The target is a PqqD family protein from Actinomycetes: MTDNPELSGDQVPSCRPDVRVRNVRGTFLVAVANNAFELSESAGFIWKHIDGRRSIADIARLLAGEYGIDEEAALLDTKEMFEFLAANGSVRF

The starting nanobody, numbered sequentially along its chain, is: EVQLVESGGGLVQPGGSLRLSCAASGFTLSFRITIGWVRRAPGKGEELVARIYPKFGFTYYADSVKGRFTISADISKNTAYLQMNSLRVEDTAVYYCARSEDLLLFGDDFDIWGQGTLVTVSS

Predicted complex (target, then binder):
Amino acid sequence: MTDNPELSGDQVPSCRPDVRVRNVRGTFLVAVANNAFELSESAGFIWKHIDGRRSIADIARLLAGEYGIDEEAALLDTKEMFEFLAANGSVRF
Amino acid sequence: EVQLVESGGGLVQPGGSLRLSCAASGFTLSFRITIGWVRRAPGKGEELVARIYPKFGFTYYADSVKGRFTISADISKNTAYLQMNSLRVEDTAVYYCARSEDLLLFGDDFDIWGQGTLVTVSS
């Protein structure tokens, strides 16, 4: 059985050093190697708060305040967004 | 039963536009899944054209279609879309909608496929 614990709110994300980010007409474009993907508005909000010092939980509280959502729901969404960002090679912990 | 049904294909002139639809049933687009559009032209392999993580709105596009195609999803209609603008003859293909539970947007690990819709770009 593979032990694959989900992300913890205490983990501190940072951008991987090989990632390039551009703002193209109000949309963040994240480039990793020869691939790129676009961030939604809420993902862009999360992205701009990645500073290598804020935890996932800190960023989730910011998301909850910005969008007026429950903090526990914001934490779950933020964890899932960081799972996506890590899987796609853009962040690390 | 989990299904994807594509529609909106047809014949169009170069420079024209089409909008493809991918209606999902048996699961919701708010799940932890991605939806991709994959095309296959005669004599060529499969190409992942675009992919979306509908829950959070992350999108990916192949270089061949960037700036011309837009993938989107309407969760309330449980439907994903591919808006195809500035169509070229080389866009002629059968377009398949596909689902994956893998969050890697660049991969091809799809587990549910539609039957495909033909897009023909010809004068």

All structures here are models, and the effects on binding are computed estimates that no experiment has tested.

The first mutant combines L105->I and F106->W in CDR3. Binder L105 rests on target F37 and F84 and hydrogen-bonds through its backbone to N88, while F106 lies against target N35 and F37. Predicted affinity rises sharply, and this becomes the current lead. I105 keeps the backbone bond and packs against target F84 and N88, while W106 extends to V32, A36 and N88. Broader coverage may explain the gain, though neither substitution can be credited alone.

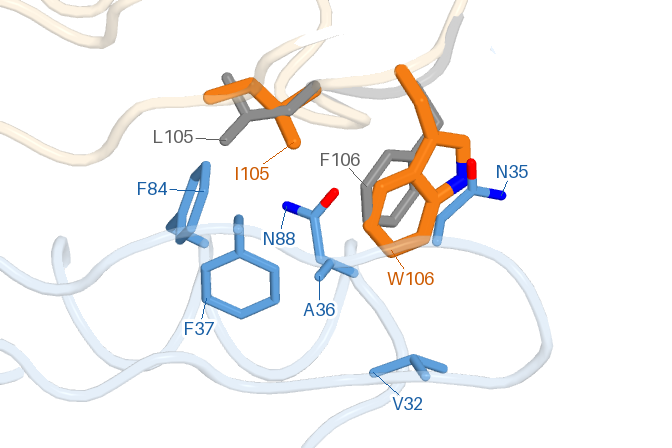
L105->I and F106->W, with old side chains gray, new ones orange, and target residues including F37, F84 and N88 blue. Throughout, dashed lines are the polar contacts of just the one model drawn; the description keeps to bonds found in a majority of the models.

R32->G removes a CDR1 side chain that forms a salt bridge with target E83. The calculation strongly disfavors it. Glycine makes no lasting contact, and although binder F31 now meets target E80, this apparently cannot replace the charge pair.

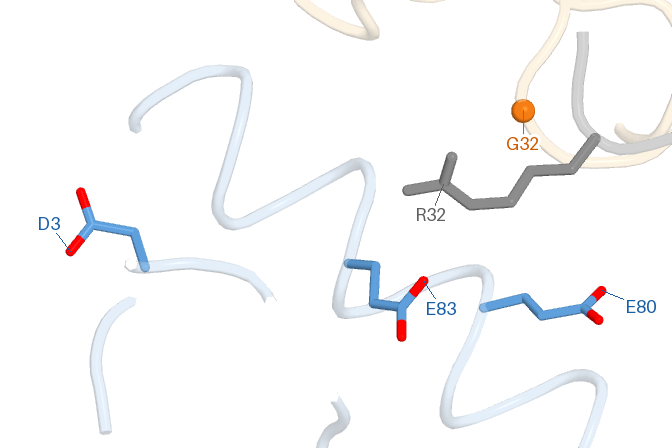
R32->G beside target D3, E80 and E83.

In CDR2, F56->R replaces a residue that lies across target D77, E80 and M81 and bonds through its backbone to S40. Predicted affinity falls steeply. The arginine cannot be placed reliably, so contacts offer no explanation; the site may need a flat ring despite the nearby acids.

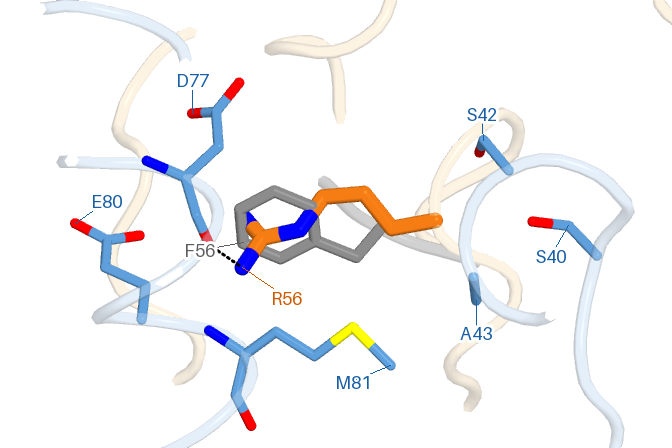
F56->R with target S40, D77, E80 and M81.

The next mutant pairs W106->H with D109->Y. Binder W106 covers target V32, N35, A36, F37 and N88, whereas D109 only grazes target M1. The pair is predicted to destabilize the complex greatly. H106 merely brushes target N35 and N88, Y109 finds no stable partner, and binder T59 loses its backbone bond to target E38. The smaller, more polar ring at 106 is the likelier cause.

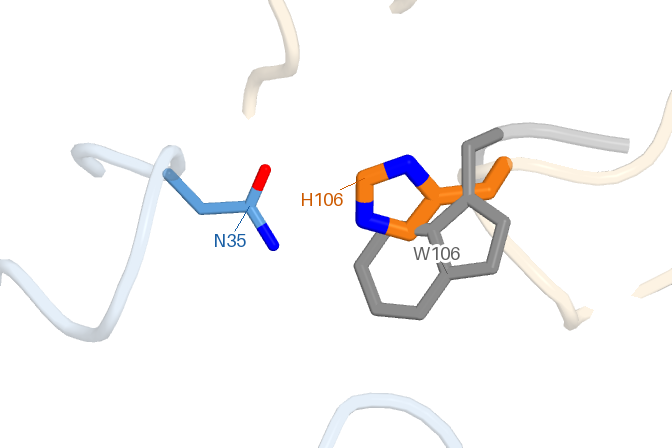
W106->H near target N35, with the old binder superimposed on the new pose.

F58->I alters the CDR2 residue seated among target F37, L39, A43, M81, F84 and L85. It is favored by the calculation and joins the current lead. Isoleucine retains all these partners except L85. Binder K55 gains a salt bridge to target D77, and binder Y53 and Y61 settle against E80 and E38 respectively, though W106 leaves N88. A more compact hydrophobic group may let the surrounding loop seat better.

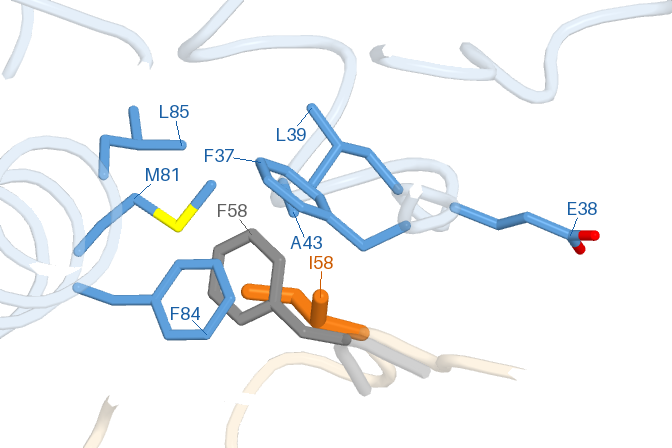
F58->I among target F37, L39, A43, M81, F84 and L85.

L103->P and L104->N change adjacent CDR3 leucines. L103 touches target E83 and F84 and bonds through its backbone to N88, on which binder L104 also leans. Predicted affinity drops far below that of the current lead. Proline preserves the bond and contacts target F84 and A87, but N104 scarcely reaches N88. Either lost nonpolar surface or a constrained backbone could be responsible.

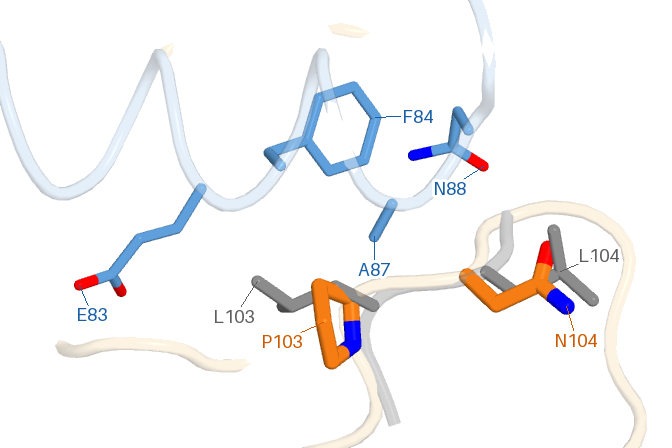
L103->P and L104->N with target E83, F84, A87 and N88.

Y53->F comes with L103->D. Binder Y53, in CDR2, hydrogen-bonds to target E80 and lies against E80 and F84, while L103 sits on target E83 and F84. This mutant is heavily disfavored by the calculation. F53 retains only F84, D103 keeps only its backbone bond, and binder I105 stops packing against target N88. Removing the hydroxyl and placing a carboxylate near target E83 are both plausible costs.

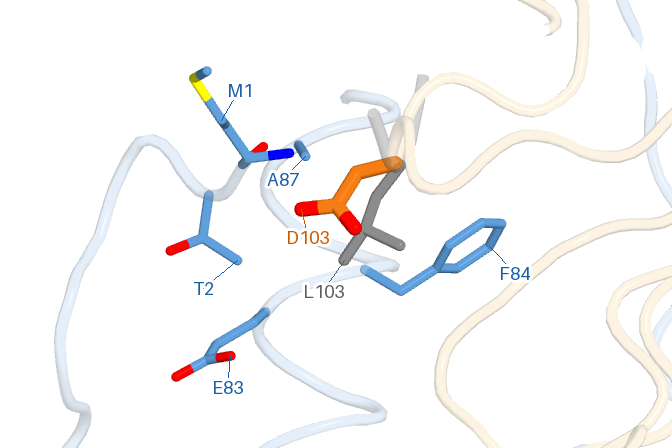
L103->D near target E83, F84 and A87.

K55->L and G57->Q flank binder F56. The lysine forms salt bridges with target D77 and E80, and the glycine lightly touches target E38 and S40. A large fall in predicted affinity follows. Leucine still contacts E80 but cannot pair with either acid, glutamine adds no firm contact, and binder Y53 and F56 both let go of E80. The loss probably reflects a disrupted network around these acids, although glycine may matter too.

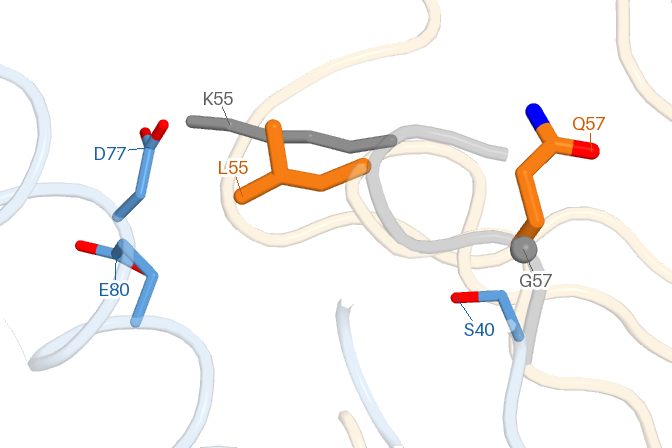
K55->L and G57->Q beside target S40, D77 and E80.

F31->G is tried together with W106->F. Binder F31, in CDR1, has no consistent partner, and W106 now covers target V32, N35, A36 and F37. The combination is predicted to stabilize the complex, and both substitutions enter the current lead. F106 holds the same patch apart from V32, and binder L104 shifts from target N88 to A87. Tryptophan's extra reach seems dispensable, but the contacts do not explain the gain or show which substitution supplies it.

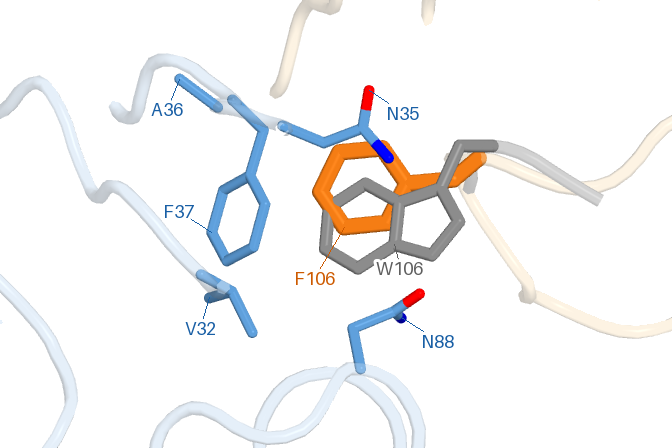
W106->F against target V32, N35, A36, F37 and N88.

Another mutant joins R32->N to I105->L. Binder R32 rests on target E80 and pairs with E83, while I105 contacts target F37, F84 and N88. The calculation disfavors it by a wide margin. Asparagine hardly reaches either acid, and binder Y53 loses its hydrogen bond to E80. L105 keeps its backbone bond to N88 but no longer packs there, so both sites could contribute.

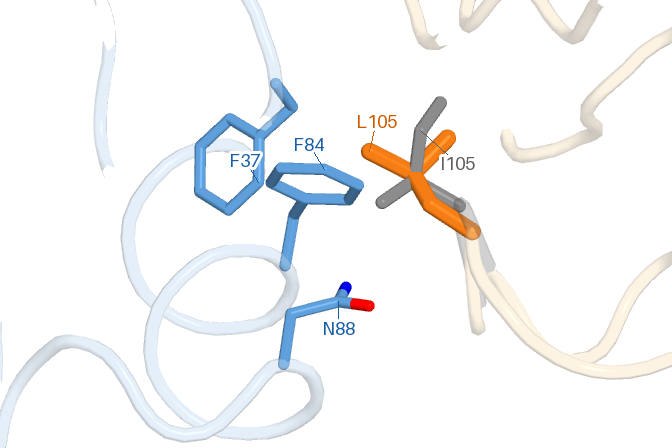
I105->L with target F37, F84 and N88.

R32->N alone changes the same partner of target E80 and E83, leaving binder I105 in place. Predicted affinity again falls sharply. The salt bridge disappears, along with the bond from binder Y53 to target E80 and a backbone bond between binder F56 and target A43. This substitution is thus sufficient for a large loss, probably because asparagine lacks arginine's charge and reach.

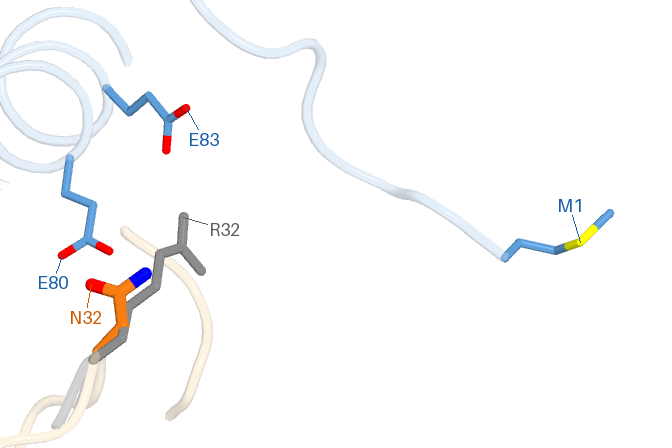
R32->N beside target M1, E80 and E83.

Y53->I and F106->Y replace the binder's tyrosine on target E80 and F84 and its phenylalanine on target N35, A36 and F37. Together they are predicted to destabilize the complex severely. I53 touches only F84, and binder F56 and G57 lose backbone bonds to target A43 and S40 respectively. Y106 keeps the old contacts and adds target N88, so suspicion falls mainly on position 53, where isoleucine, like phenylalanine, has no hydroxyl to offer E80.

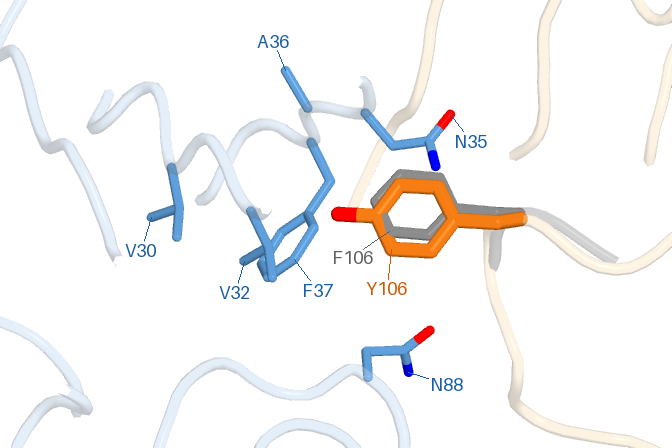
F106->Y with target N35, A36, F37 and N88.

R32->G is now made in the lead that carries G31, where the arginine contacts target E80 and bridges to E83. It is strongly disfavored by the calculation. Glycine only skims E80, and an added hydrogen bond from binder T59 to target E38 does not compensate. The charge pair appears important with either neighbor at position 31.

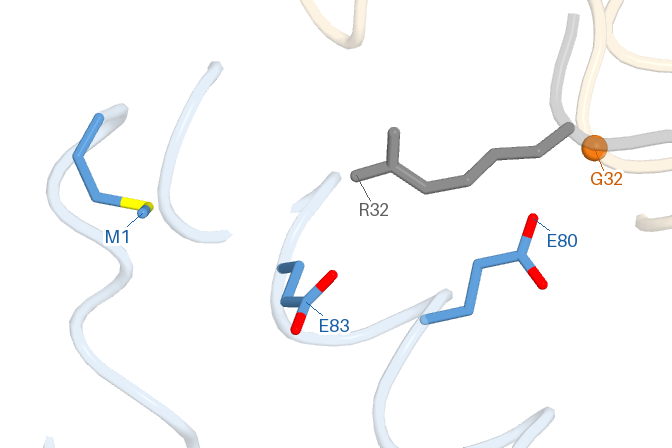
R32->G near target M1, E80 and E83.

K55->H and F106->H put histidines in place of the lysine bridging target D77 and E80 and the ring covering target N35, A36 and F37. The predicted loss of affinity is large. H55 hydrogen-bonds to D77 and H106 to N35, but the salt bridges and the packing on A36 and F37 vanish, as do CDR2 backbone bonds to target S40 and A43. The new hydrogen bonds seem a poor trade for full charge and nonpolar coverage.

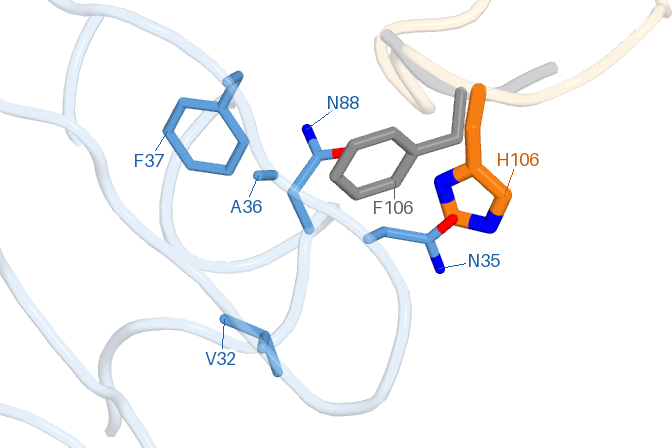
F106->H beside target N35, A36 and F37.

I58->Y is paired with T59->S. Binder I58 fills the pocket of target F37, L39, A43, M81 and F84, and T59 bonds backbone to backbone with target E38. Predicted affinity falls a long way. Serine keeps that bond. Tyrosine reaches target L85 and bonds to the M81 backbone but leaves F37, while binder F56 and G57 lose bonds to A43 and S40. A bulkier, more polar residue may unseat the loop, consistent with the earlier preference for isoleucine over phenylalanine, though serine's share is unknown.

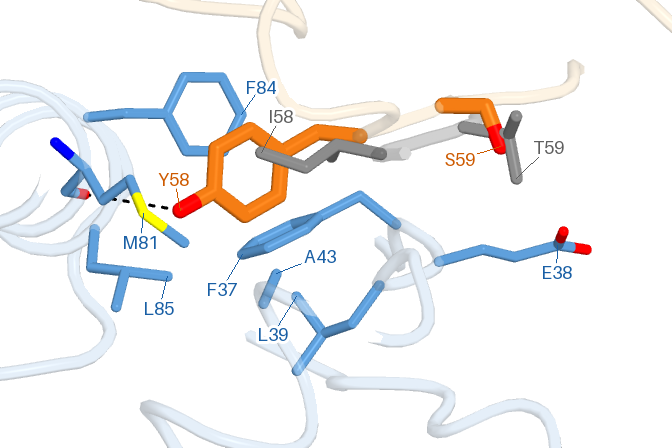
I58->Y and T59->S among target F37, E38, M81, F84 and L85.

G57->Y accompanies I105->L. The glycine backbone hydrogen-bonds to target S40, and the isoleucine lies against target F37, F84 and N88. The calculation heavily disfavors the pair. Y57 makes only glancing contact with target E38 and S40, L105 again gives up packing on N88, and binder F56 loses its bond to target A43. Glycine may permit a close backbone approach that larger residues cannot, but its effect is not isolated.

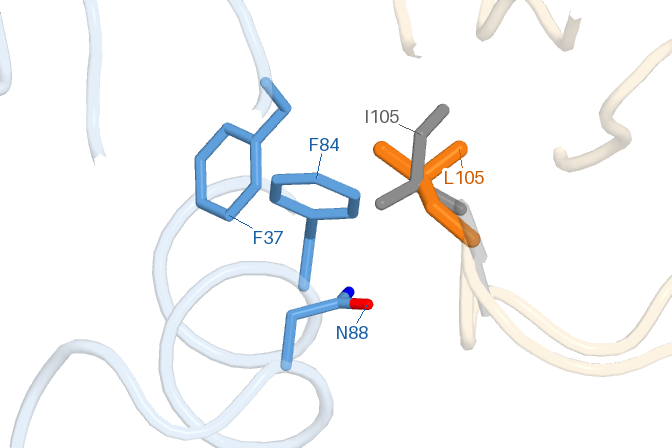
I105->L against target F37, F84 and N88.

L104->Y and D108->L change a CDR3 leucine that touches target A87 and an aspartate with no regular partner. Predicted affinity is essentially unchanged, and the current lead is kept. Y104 only brushes target A87 and N88, L108 stays unengaged, and binder F106 gains contact with N88 while F56 loses its bond to A43. Both substituted positions look peripheral, unless opposing effects cancel.

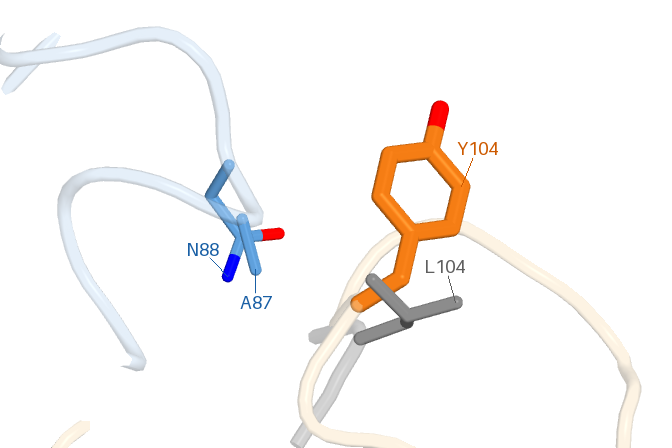
L104->Y beside target A87 and N88.

The best design overall carries F31->G, F58->I and L105->I, with position 106 back at phenylalanine. Its interface is modeled with confidence, and its predicted affinity is far above that of the start.

Its sequence is: EVQLVESGGGLVQPGGSLRLSCAASGFTLSGRITIGWVRRAPGKGEELVARIYPKFGITYYADSVKGRFTISADISKNTAYLQMNSLRVEDTAVYYCARSEDLLIFGDDFDIWGQGTLVTVSS

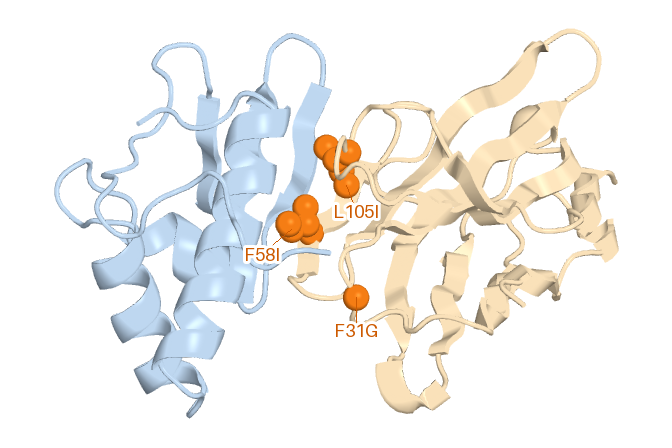
The final complex, with the target pale blue, the binder pale orange, and side chains that differ from the start as orange spheres.

The predictions favor a binder that meets the target's acidic helix with long cationic side chains and a hydroxyl: R32 for target E83, K55 for D77 and E80, and Y53 for E80. The evidence is firmest for R32, which was changed alone. Alongside these, they favor phenylalanine over arginine at binder position 56 and a compact hydrophobic isoleucine at 58, in the pocket between target F37 and F84. Binder G57 and T59 supply backbone bonds to target S40 and E38.

In CDR3, the preferred side chains are nonpolar: L103 on target F84, I105 on F37, F84 and N88, and phenylalanine or tryptophan at 106 over N35 to F37. These preferences rest on paired substitutions, as does the apparent tolerance at binder positions 31, 104 and 108. The calculations argue against removing the charges at 32 and 55 or the hydroxyl at 53, adding bulk at 57 or 58, and placing aspartate or proline at 103 or histidine at 106.